# A nanobody against a YneB family resolvase-like protein

Our target is a YneB family resolvase-like protein from Bacillales: MNAIIYARVSTVKEEQETSLKRQEEELLALAAMHKMNVVKVIKEKASGYDLDRDGVFEMLAALKEESIDAVLIQDETRLGRGQAKIALLHCLFKENVKVYSVFHRGELELSEADEMVIERV

Our starting binder is a nanobody of 115 residues: QVQLQESGGGLVQPGGSLRLSCAASGSVSNILYMGWYRQPPGKQREWVATIYSKGFITYADSVKGRFAISRDNAKNTVYLQMNDLKPEDTAVYYCNADVDMEESWGQGTQVTVSS

The site takes in a target helix carrying R22, E25 and E26, a hydrophobic patch at V102 and F103, a polar stretch from Q74 to R81, and a loop around K13 to E15. The nanobody meets it with all three CDR loops and some framework. We number sequentially along each chain, not by an antibody scheme.

All the structures and binding outcomes here come from computation, and none from measurement. We compare each mutant with the working design, meaning the best one so far.

## CDR2 and its neighbouring loops

We begin with T58→D in the binder's CDR2, and the mutant ranks lower. The threonine lies against the target's E26 and hydrogen-bonds to it. With aspartate, the model cannot place the binder reliably, so we have no new contacts to read. A likely cause is that we have put one carboxylate beside another.

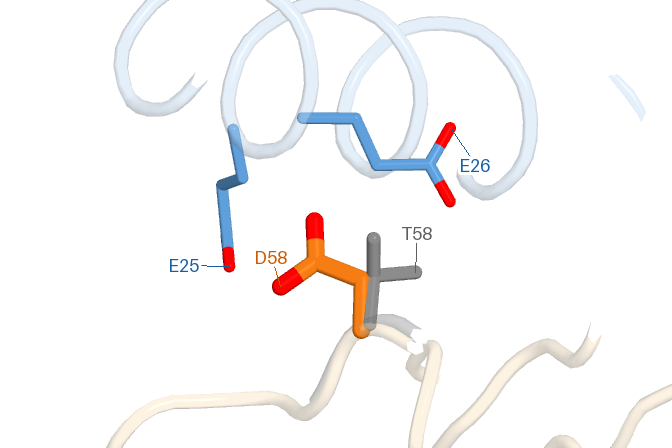
T58→D, laid onto the earlier design's pose near target E25 and E26, with the old side chain gray, the new one orange and target residues blue. Dashes in these pictures mark polar contacts in a single prediction; the text counts only contacts that most of the models share.

Y52→N, in the same loop, is expected to hurt. This tyrosine hydrogen-bonds to the target's R22 and E26 and rests against E26, Q74, V102 and F103. Asparagine can form hydrogen bonds too, but is probably too short to span that surface. The mutant's pose is uncertain.

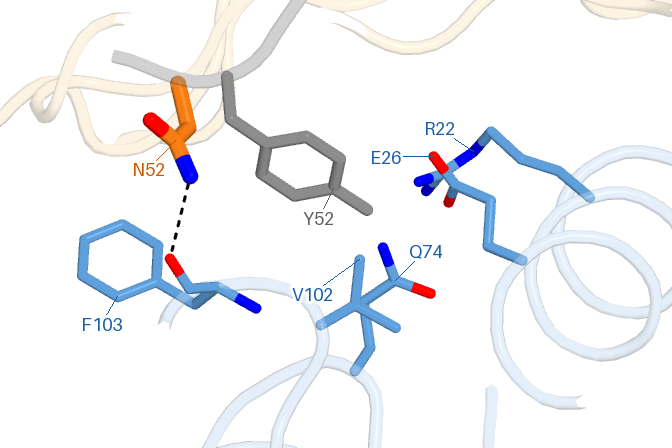
Y52→N, with target R22, E26, Q74, V102 and F103.

Next we pair L32→I in CDR1 with D100→L in CDR3, and the pair ranks lower. The binder's L32 sits against the target's D75 and F103, while its D100 only grazes target R81. Leucine gives up a negative charge near that arginine, which could matter, but with two swaps and no dependable pose we cannot assign the blame.

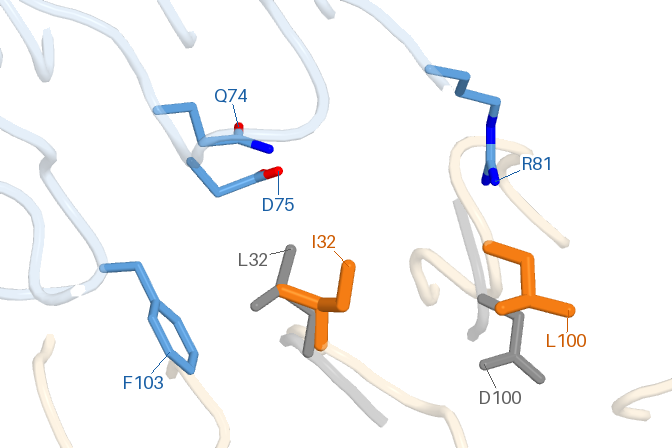
L32→I and D100→L, with target Q74, D75, R81 and F103.

Back in CDR2, K54→W is expected to hurt. The lysine leans on the target's F103 and forms a salt bridge with its E109. Tryptophan might suit the phenylalanine, but it is bulky and offers no charge to the glutamate, which may be why no convincing complex emerges.

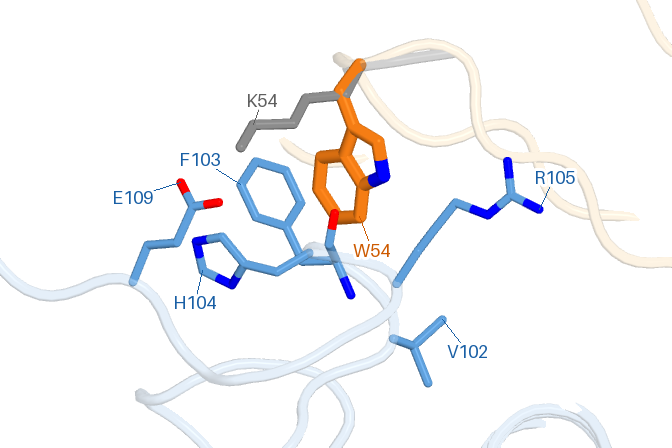
K54→W, laid onto the earlier design's pose near target V102, F103, H104, R105 and E109.

The combination of L32→Y and F56→Y also ranks lower. The binder's L32 meets target D75 and F103, and its F56, in CDR2, meets target V102 and R105. Both swaps add size and a hydroxyl where a nonpolar side chain sat. The binding mode becomes unclear, and either could be responsible. We still have the starting sequence as our working design.

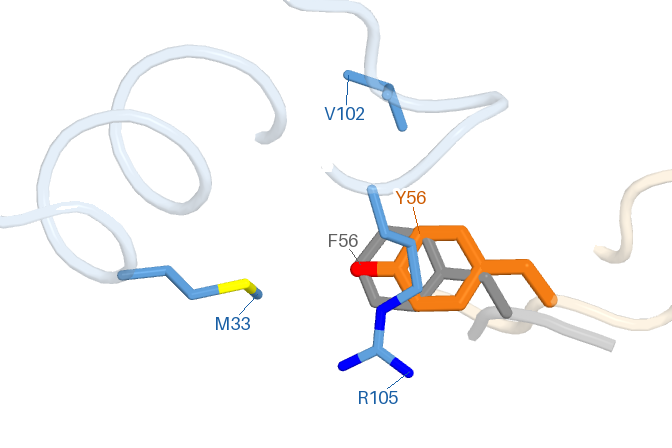
F56→Y, with target M33, V102 and R105.

## CDR3 and the target's R78

D98→E, in CDR3, ranks much higher. The aspartate makes no lasting contact with the target. Glutamate, one methylene longer, forms a salt bridge with target R78 and a hydrogen bond with Q74. The charge is unchanged, so reach is the likely explanation, and it seems to outweigh coming close to the target's negative D75.

Elsewhere, the binder's E103 trades its salt bridge with target R22 for a hydrogen bond to target S19. We carry E98 into the working design.

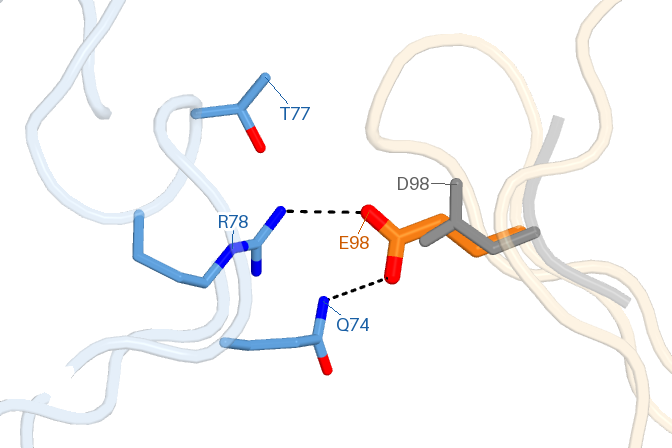
D98→E, with target Q74, T77 and R78.

## Around the target's R22 and F103

Now take Y52→A, which is expected to hurt badly. Alanine has neither the hydroxyl for the target's R22 and E26 nor the ring to cover Q74, V102 and F103, and the model finds no pose it can trust. Together with the asparagine result, this suggests that the position needs a large side chain to link the target's helix and hydrophobic patch.

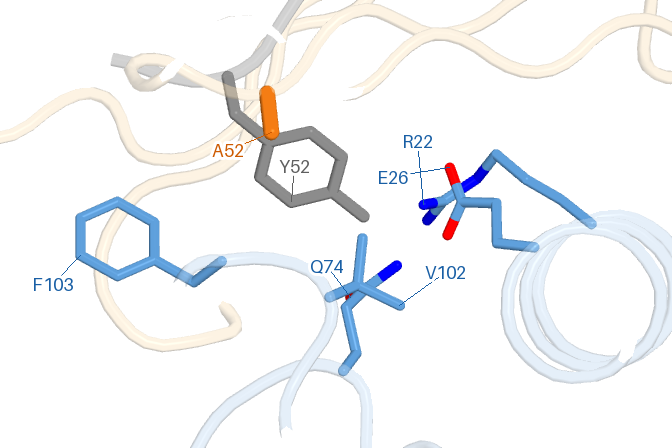
Y52→A, with target R22, E26, Q74, V102 and F103.

L32→I by itself leaves the ranking about level. Isoleucine keeps the contact with the target's F103 and drops the one with D75, so the latter appears dispensable. That casts suspicion on D100→L in the earlier pair, although the background has since changed. We stay with leucine.

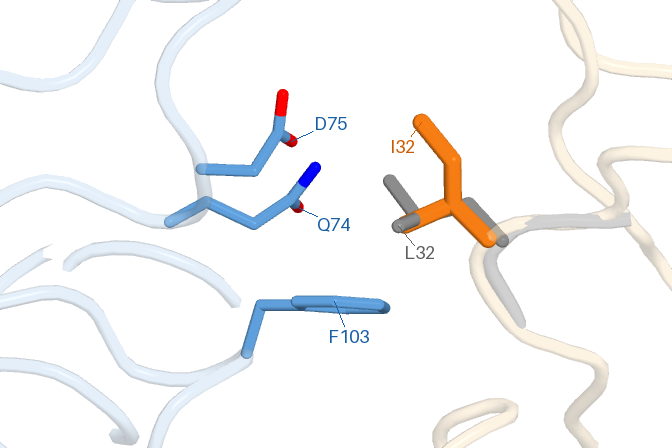
L32→I, with target Q74, D75 and F103.

Making Y33→V in CDR1 together with K54→R gives a mutant that ranks far lower. The binder's Y33 lies along target R22 and hydrogen-bonds to it, whereas valine loses both interactions and just brushes target Q74. Arginine at 54 keeps the lysine's contact with target F103 and its salt bridge with E109.

The binder's E98 gains a salt bridge to target R22, but that does not rescue the mutant. The contacts point toward the valine, though neither swap is tested alone.

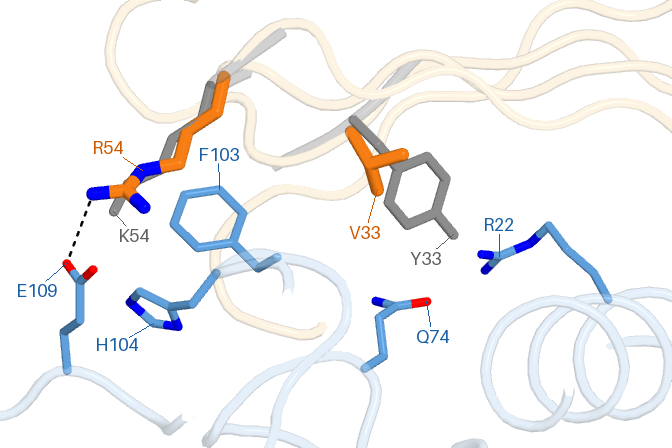
K54→R and Y33→V, with target R22, Q74, F103, H104 and E109.

## Positions facing the target's R22 and E26

Y33→R combined with T58→V is expected to help. Arginine at 33 still lies against the target's R22, but loses the hydrogen bond and brings positive charges together. That may be tolerable because flat guanidinium groups can stack, especially with acidic residues nearby.

Valine at 58 stays against target E26 without the threonine's hydrogen bond. The binder's T50 now touches and hydrogen-bonds to that glutamate, and its F56 gains contact with target M33. We cannot divide the credit, and both swaps join the working design.

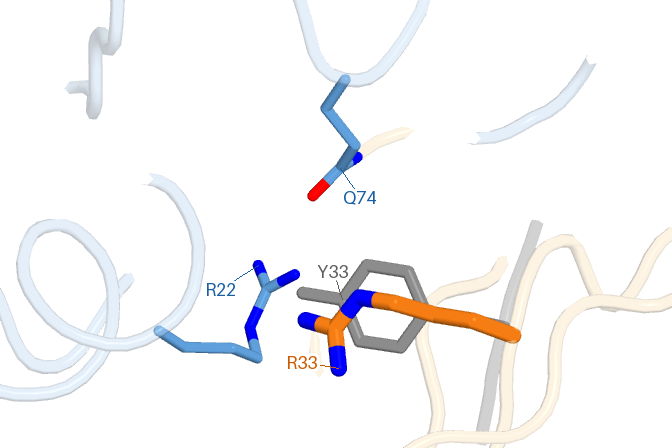
Y33→R, with target R22 and Q74.

If we then make R33→K, the design ranks lower. Lysine also rests on the target's R22 with the same clash of charge, so the contacts do not explain the difference. One possibility is that the flat end of arginine, like the earlier tyrosine ring, suits this neighbour better than a compact ammonium group.

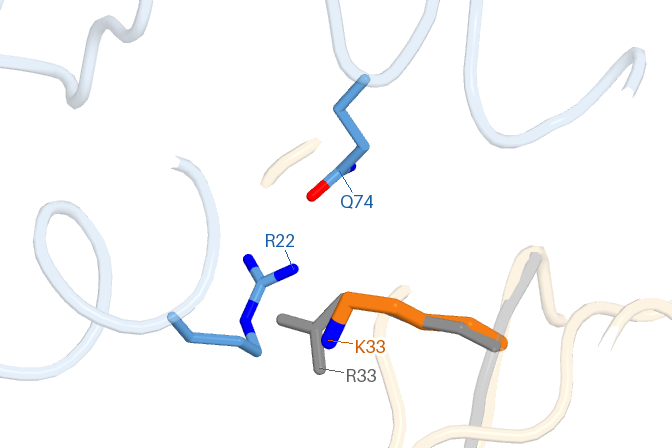
R33→K, with target R22 and Q74.

Two CDR2 swaps, T50→N and Y52→N, are expected to hurt a great deal. Asparagine at 50 keeps a hydrogen bond to the target's E26 but now leans on R22. Asparagine at 52 exchanges the tyrosine's broad network for a hydrogen bond to the backbone of target V102.

The surroundings shift as well. The binder's F56 picks up target E26 and A29, and its V58 picks up target E25, while its W47 leaves target E26 and its K54 loses the bridge to target E109. The earlier results at 52 make the missing tyrosine our main suspect, without clearing the swap at 50.

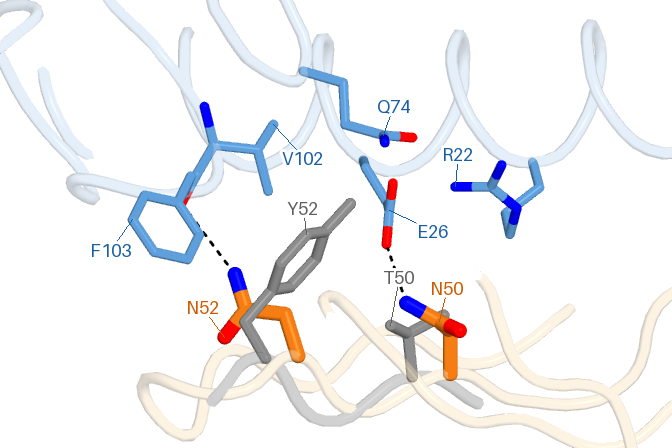
Y52→N and T50→N, with target R22, E26, Q74, V102 and F103.

With V58→L, the design ranks higher. Valine touches the target's E26, and leucine holds that contact while extending to target V102, plausibly burying more nonpolar surface.

There are changes farther away, too. The binder's E102 settles against target K13, and its E103 hydrogen-bonds to the backbone of target K13 and E15, while its framework R45 loses a salt bridge to target E15. The gain may therefore not be entirely local. L58 becomes part of the working design.

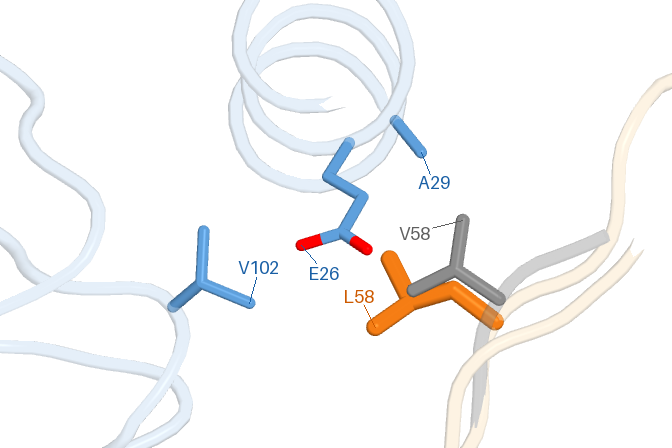
V58→L, with target E26, A29 and V102.

On this background we revisit R33→K, and it ranks much lower. Once more, lysine and arginine make the same kind of contact with the target's R22. Here, though, the binder's Y52 loses its hydrogen bond to that residue, its M101 leaves target S10, and its E98 moves away from the like-charged target E14. We can infer that R33 helps hold its neighbours in place in a way that positive charge alone does not.

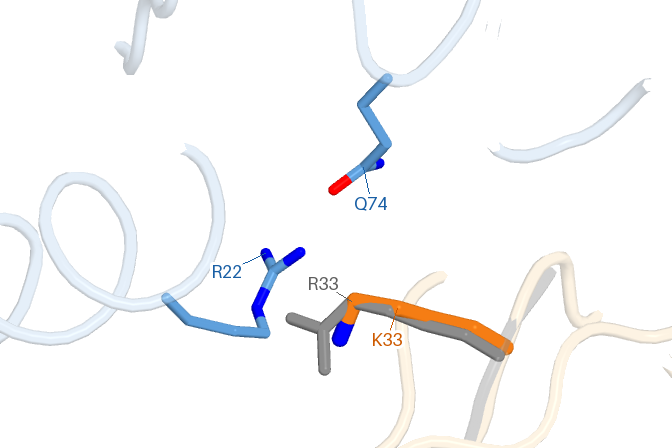
R33→K in the L58 background, with target R22 and Q74.

## CDR3 along the target's charged loops

Pairing L58→I with E103→S in CDR3 is expected to hurt. Isoleucine, branched closer to the backbone, keeps target E26 but misses V102. The binder's E103 lies against the target's E14, despite their like charges, and hydrogen-bonds to the backbone of K13 and E15. Serine makes no persistent contact there.

The binder's E102 also lets go of target K13, its E98 drifts from target E14, and its L32 regains target D75. Both swapped positions lose contacts, so either could account for the drop.

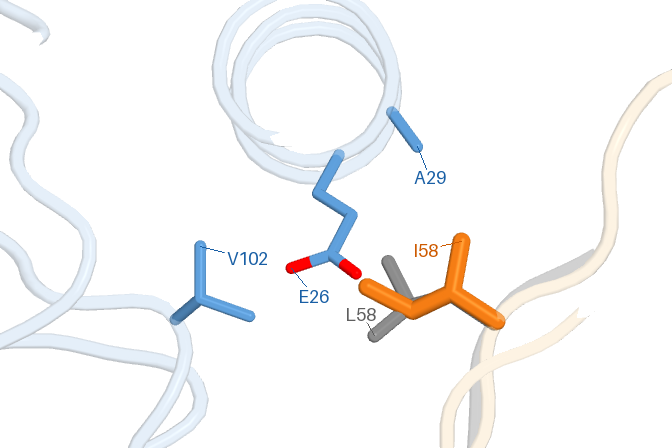
L58→I, with target E26, A29 and V102.

R33→D with E98→L ranks far lower. In the working design, the binder's R33 rests on target R22, and its E98 forms salt bridges with target R22 and R78 and a hydrogen bond with Q74, while sitting near the acidic E14 and D75.

Aspartate at 33 might look like a good partner for an arginine, but it is short, and leucine at 98 can make none of the glutamate's polar bonds. The predicted complex is too uncertain to show which loss matters more.

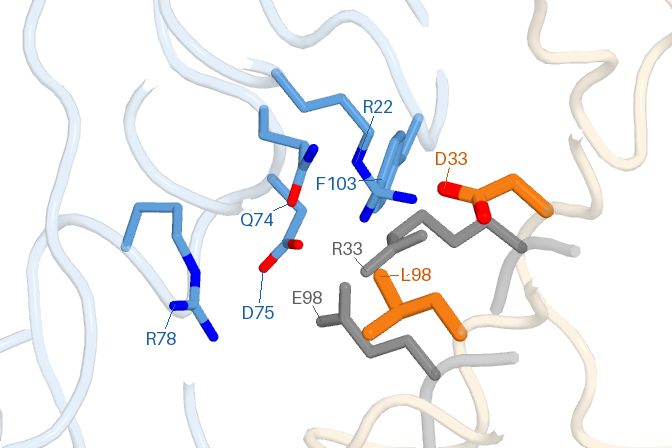
E98→L and R33→D, with target R22, Q74, D75, R78 and F103.

F56→Y together with E98→D is expected to hurt. Tyrosine at 56 keeps the target's V102 and R105 but loses M33. Aspartate at 98 keeps the bonds to target R22 and Q74 and avoids the nearby acids, but no longer reaches R78.

The binder also gains contacts, from L32 to target D75, M101 to target R81 and E103 to target S19. It loses the links from Y52 to target R22, D100 to target R81 and M101 to target R8. The missing R78 bridge fits what we saw with D98→E, though the tyrosine may contribute.

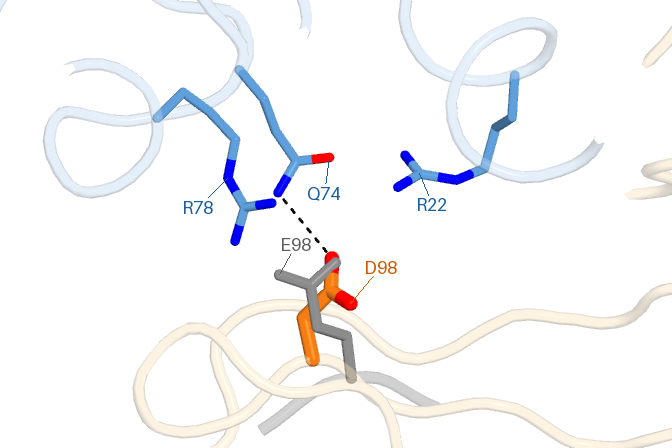
E98→D, with target R22, Q74 and R78.

## What this target wants

The best design carries Y33→R, T58→L by way of valine, and D98→E. It ranks far higher than the start, and its predicted interface is confident.

Its sequence is: QVQLQESGGGLVQPGGSLRLSCAASGSVSNILRMGWYRQPPGKQREWVATIYSKGFILYADSVKGRFAISRDNAKNTVYLQMNDLKPEDTAVYYCNAEVDMEESWGQGTQVTVSS

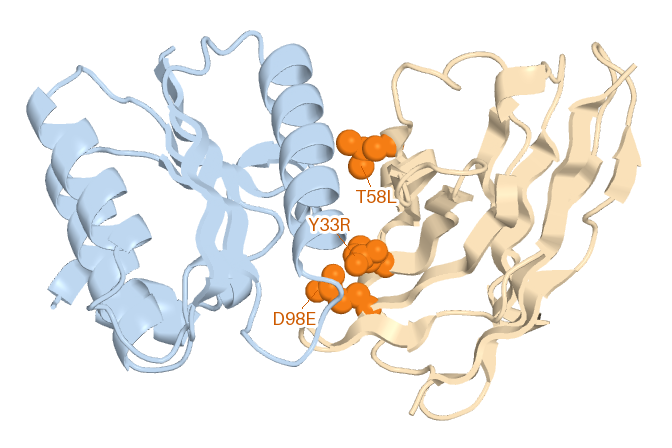
The final complex, with the target pale blue, the binder pale orange and the side chains that differ from the start as orange spheres.

The predictions favor an acid at binder position 98 long enough to reach the target's R78, and a tyrosine at 52 spanning target R22, E26, V102 and F103. At 58 they favor leucine, which joins target E26 to V102. At 33 they prefer arginine to lysine against target R22, perhaps for its flat shape. At 54 they support a long, positive side chain that can meet both target F103 and E109, and at 32 leucine and isoleucine do about equally well.

Other supporting contacts are less directly tested. The binder's T50 and F56 meet the target's helix, as do its framework Y37 and W47. Its CDR3, from D100 to E103, engages target R81, the stretch from R8 to S10, and the K13 loop.

The things to avoid, on these predictions, are a small residue at 52, aspartate at 58 beside the target's E26, tryptophan at 54, lysine at 33, and a side chain at 98 that falls short of the target's R78. For this target, the modelled interface depends on length and shape as well as on charge.